A nanobody interface with a molybdate-binding protein

The starting design was a nanobody of 122 residues that sat against a mostly helical patch of its target, the substrate-binding protein of a molybdate ABC transporter from Pseudomonadota. It met the target with all three complementarity-determining regions (CDRs) and part of its framework. All structures and binding effects described here were predicted by computation, and none was measured in a laboratory.

Target sequence: MLKTLTCFVLLISLGAAHAGSATVAAAATLRYALDEISLQFTKATGHSLKVAYGSSGNFYSQIKQGAPFDVFLSADMVFPQKLVDEKLAALPVLPYSEGRLVLLLPRKTRLKPDGSLADLAAALKDGRLSKLAIANPTVAPYGMRAQEALMHADLWAKVKPRLVMGENIGQATQFVASGAAQAGLVALSLALAPELAVRTQYALVPREWHQPLVQGMVLIRPDNPAAKAFADFMNTAPARAVLKKYGYDEVLGR

Starting nanobody sequence: QVQLVESGGGLVQAGGSLRLSCAASGRLSDDYTMGWFRQAPGKERDIVAAIMGDLVSKYYADSVKGRFTISRDNAKNTVYLQMNSLKPEDTAVYYCNAARRVIRPSRSDDSWGQGTQVTVSS

Backbone model:
Amino acid sequence: MLKTLTCFVLLISLGAAHAGSATVAAAATLRYALDEISLQFTKATGHSLKVAYGSSGNFYSQIKQGAPFDVFLSADMVFPQKLVDEKLAALPVLPYSEGRLVLLLPRKTRLKPDGSLADLAAALKDGRLSKLAIANPTVAPYGMRAQEALMHADLWAKVKPRLVMGENIGQATQFVASGAAQAGLVALSLALAPELAVRTQYALVPREWHQPLVQGMVLIRPDNPAAKAFADFMNTAPARAVLKKYGYDEVLGR
Amino acid sequence: QVQLVESGGGLVQAGGSLRLSCAASGRLSDDYTMGWFRQAPGKERDIVAAIMGDLVSKYYADSVKGRFTISRDNAKNTVYLQMNSLKPEDTAVYYCNAARRVIRPSRSDDSWGQGTQVTVSS
Repeated sequence: MLKTLTCFVLLISLGAAHAGSATVAAAATLRYALDEISLQFTKATGHSLKVAYGSSGNFYSQIKQGAPFDVFLSADMVFPQKLVDEKLAALPVLPYSEGRLVLLLPRKTRLKPDGSLADLAAALKDGRLSKLAIANPTVAPYGMRAQEALMHADLWAKVKPRLVMGENIGQATQFVASGAAQAGLVALSLALAPELAVRTQYALVPREWHQPLVQGMVLIRPDNPAAKAFADFMNTAPARAVLKKYGYDEVLGR
Repeated sequence: QVQLVESGGGLVQAGGSLRLSCAASGRLSDDYTMGWFRQAPGKERDIVAAIMGDLVSKYYADSVKGRFTISRDNAKNTVYLQMNSLKPEDTAVYYCNAARRVIRPSRSDDSWGQGTQVTVSS
């Protein structure tokens, strides 16, 4: 009687996680928050991110022209939805945060830190304000919201000759921090960063003075495992904590 | 409201080290961002480094990256600047700053120290 001992070796195909990378187009408002999130993501997953910061409208145009981004984090919902409608990005647009618009002033200033913008008209007349910084409203959602807020306050026509426009919200913020502009309408997330917090002061612009700053992302290459992992990581408690630290609100319906 | 006192300055040879301290008389809650600035003779006060209350989010000016380290001990209400590989161009009065992080409309009510002299001889 020959007893055949069949040893079943259960080979579980554990897909060794290959360290991958994803190229990310990110709105400049995310500069500090996403730098921190990127480090946490790499530590948690072994994947790396190559992040380019700029205006959402410029990235939209670059992606339409075939720029090889894997993920697009916009400062709005409109630009990523356009890419989805044009079949250049995967459904759905994923809201990841809500931003805030602020009046930013240098730490030492003769202007009042008043988010109603009530001091700006007087400051134009008496020479305390010669340059107002915004991001370019043709390509930057924070620039568009700044224009809307200025129109709501009946200031747009008055400030238009005095605008200094940044190519993105990061550059506009640096015009205030450097003193090239006496005031700016910029992102809360940048005002809260360590550099800006000690160099500047800010006041919140009322939310109802502009369209909501609900910010969305899309996967351009959803088959890249690092890009998919990154999109998932943005919903984790660590990533959300970093966004909250930089003044982003959570979005409903996530 | 918060009063700040810097210490630890002095005369040091190029390549040497100093540790600056900034002691706060009031409580430094997590919503304070602390900064170090410096002012060389005839120049404007420039940022050197900053640290948030979470002790993680930091900033360094390019001229000091890799040489200076900011740290913060919330239990002692103290912020530190470890300055290594000092150069003659680091010669300045160093000032500590406290800026309260607020989400609501802010006042321009900041705290600055009186400064501590750092002199780096060649």

Residues were numbered sequentially along each chain, without an antibody numbering scheme. The binder's T33, F37, I47, A50, M52, Y59 and A99 gathered around the target's helical stretch from P194 to R199. On one side, D54 and S57 of CDR2 lay by the target's E36 and K245. CDR3 reached the target's L192 and K245 through R101, Y202 through V102, L204 through I103 and R107 through D110. This design was the first incumbent, the running best on which each edit was made and against which it was judged.

The first step, S108K in CDR3, left predicted binding about the same. The serine had only grazed the target's Q201, and the lysine found no lasting partner, so its positive charge apparently had little to act on. The edit was not kept.

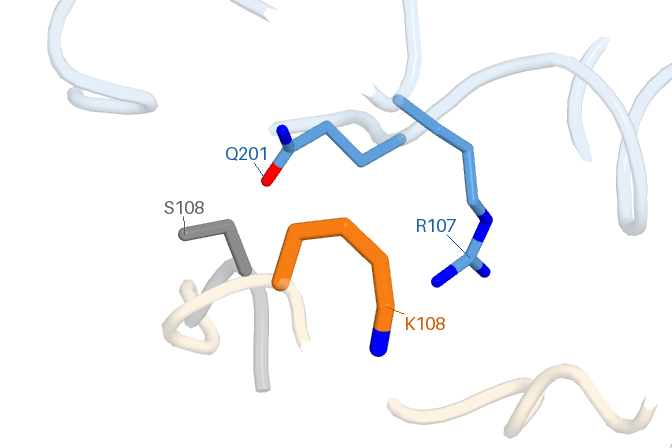
S108K near the target's R107 and Q201, with the old side chain in gray, the new one in orange and target residues in blue. Dashes in these pictures mark polar contacts in a single prediction; the discussion ignores those that don't recur across predictions.

V102M, also in CDR3, was predicted to weaken binding and was dropped. Valine and methionine both made a backbone hydrogen bond to the target's Y202, so the contacts did not explain the loss.

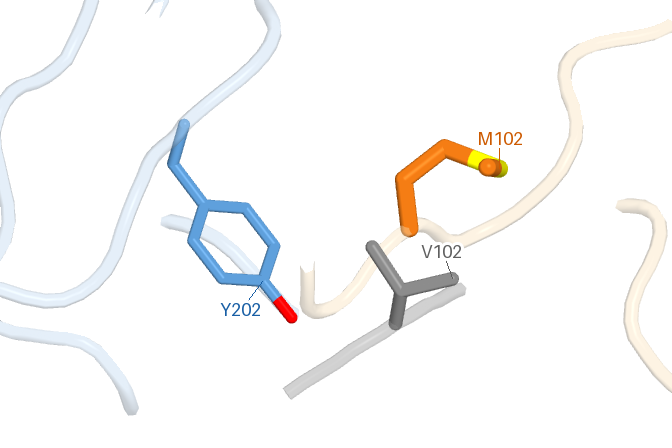
V102M beside the target's Y202.

In CDR2, Y59G was predicted to weaken binding greatly. The tyrosine had rested against the target's E195, whereas the glycine variant could not be placed reliably on the target. Losing a broad aromatic surface and loosening the backbone may both have contributed. Y59 stayed.

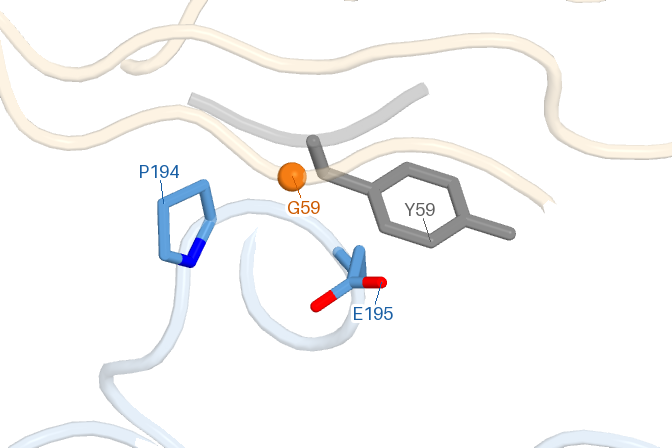
Y59G with the target's P194 and E195.

The CDR1 edit T33R was predicted to weaken binding sharply. Threonine had fitted against the target's P194, A197 and V198, and with arginine no dependable complex emerged. A long, charged side chain was probably ill suited to this compact nonpolar patch, and the incumbent stood.

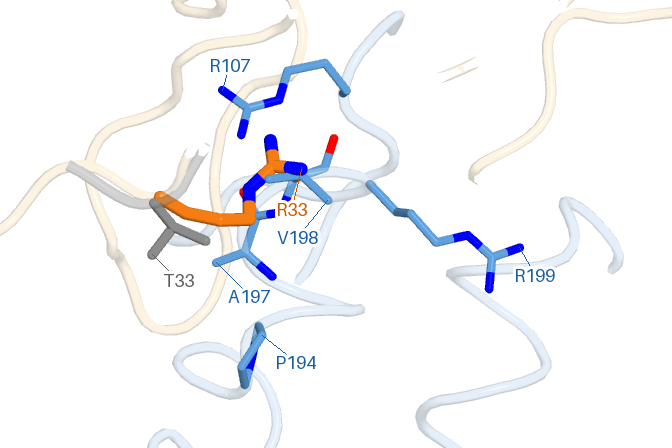
T33R with the target's R107, P194, A197, V198 and R199.

S106T in CDR3 made no appreciable difference to predicted binding and was set aside. Serine had only brushed the target's P113 and Q201, and threonine held no consistent contact, as might be expected at the margin of an interface.

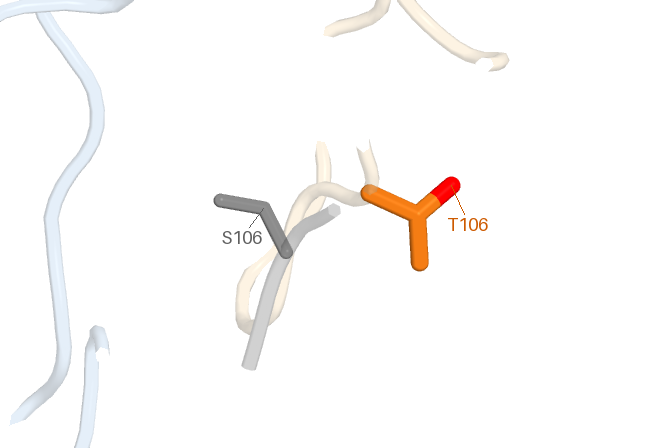
S106T, with no target residue near enough to be drawn.

Back in CDR1, T33L was predicted to weaken binding by a wide margin. Threonine's fit against the target's P194, A197 and V198 gave way to an uncertain placement of the whole binder. Since leucine is nonpolar, charge alone could not explain both results at this position, and excess size was the likelier common cause. The edit was discarded.

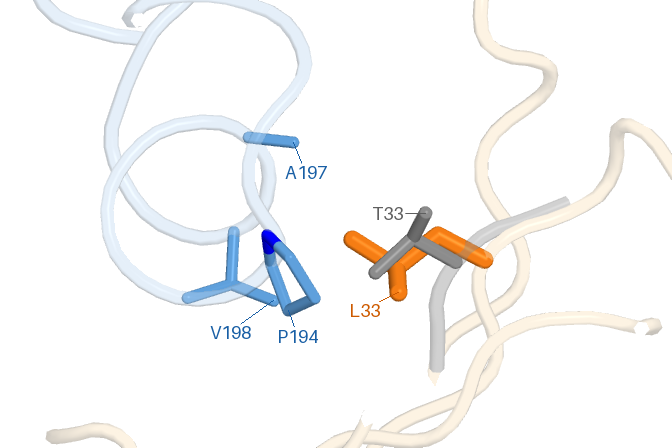
T33L with the target's P194, A197 and V198.

A99V in CDR3 was predicted to strengthen binding, and the variant became the incumbent. Alanine had touched the target's V198, while valine kept that contact and also reached the target's R107. Its two extra methyl groups plausibly filled spare room between them, since arginine offers a hydrocarbon stem for packing as well as a charged tip.

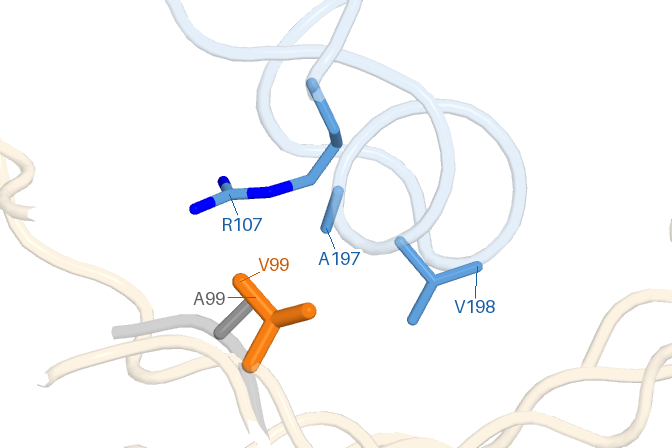
A99V with the target's R107, A197 and V198.

The next step, S57N in CDR2, was predicted to weaken binding. Serine had formed hydrogen bonds with the target's E36 and K245. Asparagine bonded to the target's E36 and Y246 and lay against P194, while the binder's M52 also shifted its packing from K245 to Y246. The larger amide may have disturbed a closely fitted polar junction by more than its new contacts repaid. S57 was retained.

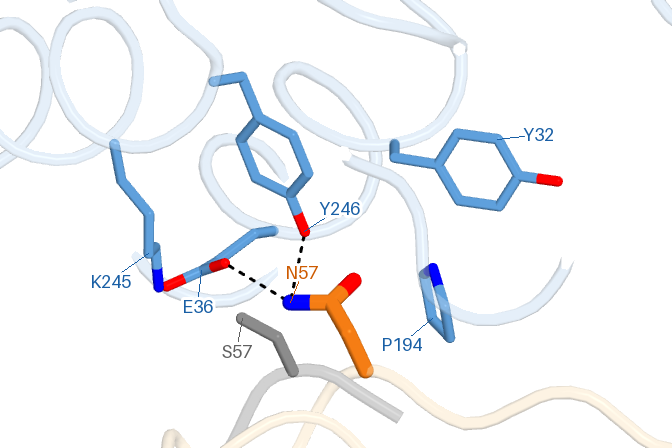
S57N among the target's Y32, E36, P194, K245 and Y246.

With R101I in CDR3, binding was predicted to weaken severely. The arginine had lain along the target's L192 and formed a hydrogen bond to the backbone of K245, but the isoleucine variant had no well-defined position on the target. Isoleucine is shorter and its side chain cannot donate a hydrogen bond, which suggested that reach and a polar tip mattered here. The incumbent kept R101.

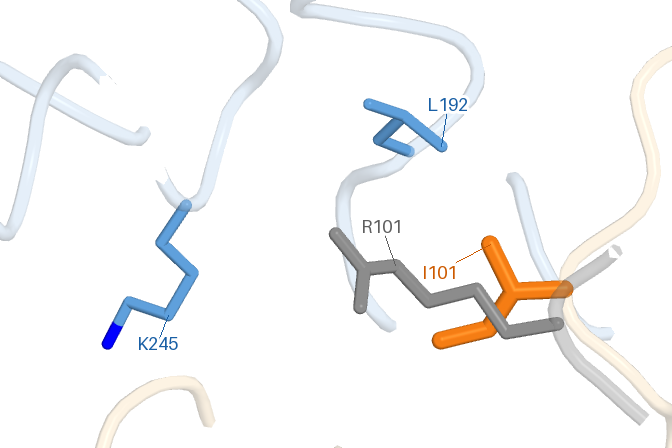
R101I with the target's L192 and K245.

T33V in CDR1 was predicted to strengthen binding and was carried forward alongside A99V. Valine touched the same target residues as threonine, P194, A197 and V198, and the binder's R101 gained a hydrogen bond to the backbone of the target's L192. Valine has nearly the shape of threonine, with a methyl group in place of the hydroxyl. It probably matched the nonpolar patch better while avoiding the bulk of leucine or arginine.

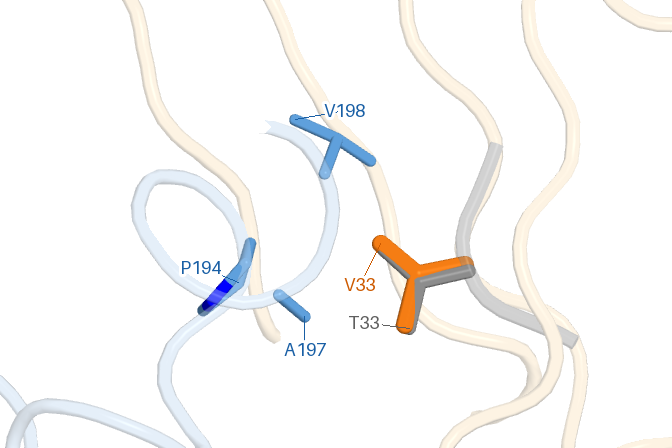
T33V with the target's P194, A197 and V198.

A50K in CDR2 was predicted to weaken binding drastically and was rejected. In the incumbent, alanine sat against the target's P194, and with lysine the binder found no convincing seat. There was probably too little room so close to the helix for a long side chain whose charge needed water or a partner.

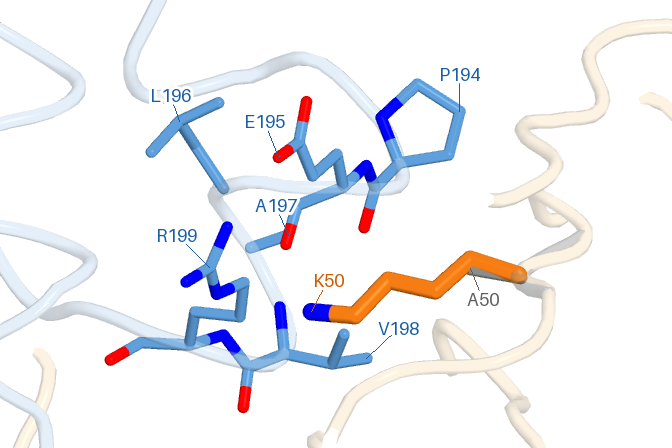
A50K beside the target's residues P194 to R199.

Predicted binding was essentially unchanged by D110E in CDR3. Both acids packed against the target's R107 and formed a salt bridge with it, so the pairing seemed to tolerate an extra methylene group. The incumbent retained aspartate.

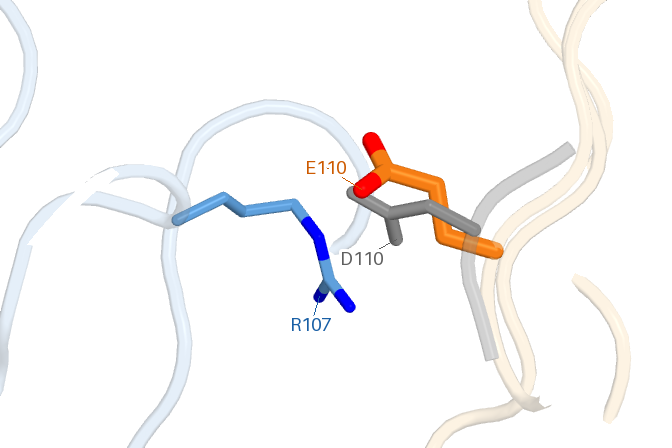
D110E with the target's R107.

S106T, tried again now that both valines were in place, had little effect on predicted binding. The CDR3 serine made only a glancing contact with the target's Y202, and threonine made none that persisted. The edit was not adopted.

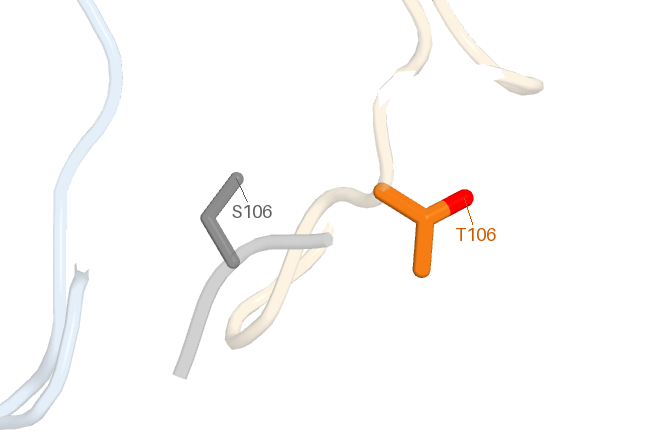
S106T in close-up, without any target residue in drawing range.

The CDR2 edit D54S was predicted to weaken binding greatly. Aspartate had formed a salt bridge with the target's K245, although it also lay near the like charge of the target's E36. Serine scarcely reached K245, and the binder's M52 picked up a contact with the target's Y246. The salt bridge appeared to be worth much more than that contact or any relief from repulsion, and D54 remained.

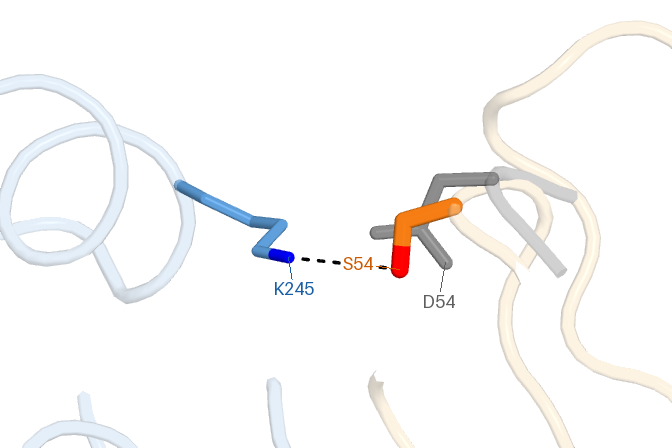
D54S with the target's K245.

V99P in CDR3 was predicted to weaken binding heavily, so valine was kept. Proline touched the target's R107 and V198 just as valine had, and the binder's M52 gained contacts with the target's A193 and Y246. The contacts therefore did not account for the result. Proline's restricted backbone and missing amide hydrogen may have distorted the base of the loop.

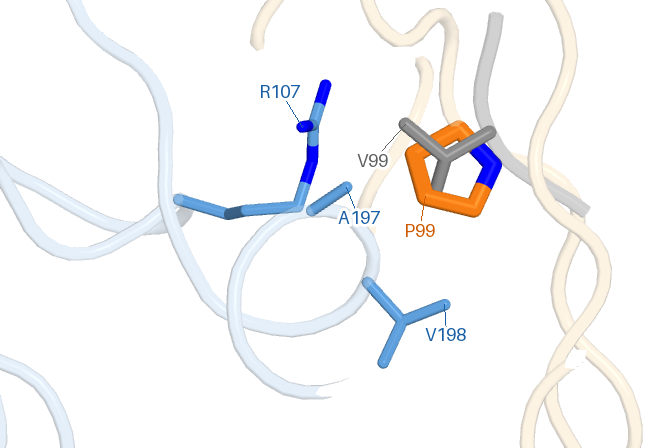
V99P with the target's R107, A197 and V198.

Further along CDR3, I103P was predicted to strengthen binding and entered the incumbent. Isoleucine had by this stage been making a backbone hydrogen bond to the target's Y202. Proline packed against that tyrosine instead, and the binder's V102 also lost its backbone bond to it. Proline often sits favorably against aromatic residues, and this packing, perhaps with a stiffer loop, may have outweighed the lost bonds.

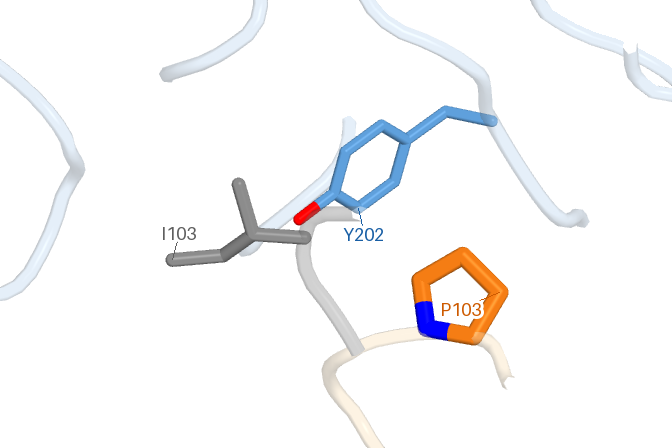
I103P beside the target's Y202.

Repeated on this incumbent, S57N in CDR2 was predicted to weaken binding and was not kept. Serine now made hydrogen bonds to the target's E36, K245 and Y246 and touched P194, whereas asparagine kept only the bonds to E36 and Y246. The bond to K245 was lost in both attempts at this edit, making it a plausible cause.

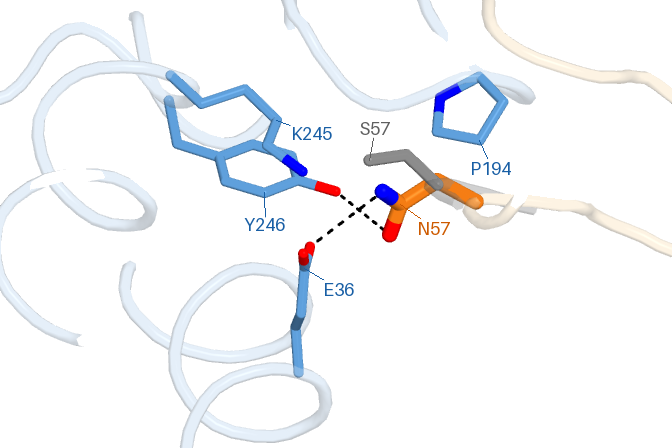
S57N with the target's E36, P194, K245 and Y246.

The best design overall carried T33V, A99V and I103P, and it was predicted to bind far more strongly than the starting nanobody. Its interface was modelled with confidence, although the binder's framework residue K65 lay near the like charge of the target's R31.

Final nanobody sequence: QVQLVESGGGLVQAGGSLRLSCAASGRLSDDYVMGWFRQAPGKERDIVAAIMGDLVSKYYADSVKGRFTISRDNAKNTVYLQMNSLKPEDTAVYYCNAVRRVPRPSRSDDSWGQGTQVTVSS

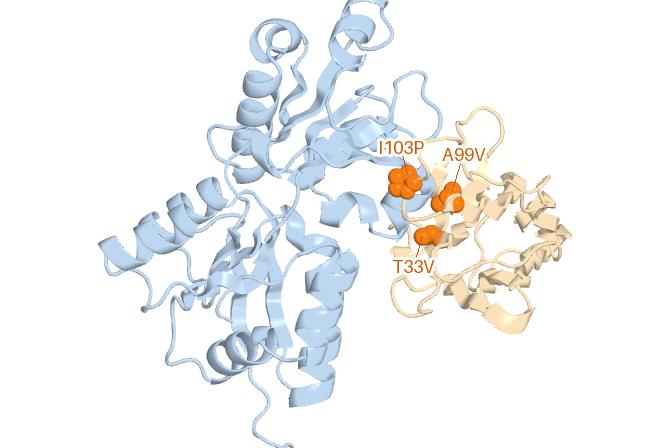
The whole final complex, with the target in pale blue, the binder in pale orange and the side chains that differ from the start as orange spheres.

Taken together, the predictions favored a binder that covered the target's P194, A197 and V198 with compact nonpolar side chains: valine at binder positions 33 and 99, and alanine at 50. Beside these, they favored the binder's aromatic Y59 against the target's E195, and proline at binder position 103 against the target's Y202. The binder's F37, I47 and M52 completed the packing but were never varied. Around the target's K245, the preferred binder residues were an acid at 54 for the salt bridge, a small hydroxyl side chain at 57, and an arginine at 101 long enough to reach the target backbone. Either acid at binder position 110 served the target's R107, and the edits at the binder's peripheral positions 106 and 108 made little difference. The predictions disfavored long or bulky side chains at binder positions 33 and 50, proline at 99, glycine at 59, methionine at 102, and every tested edit that gave up a polar link to the target's K245.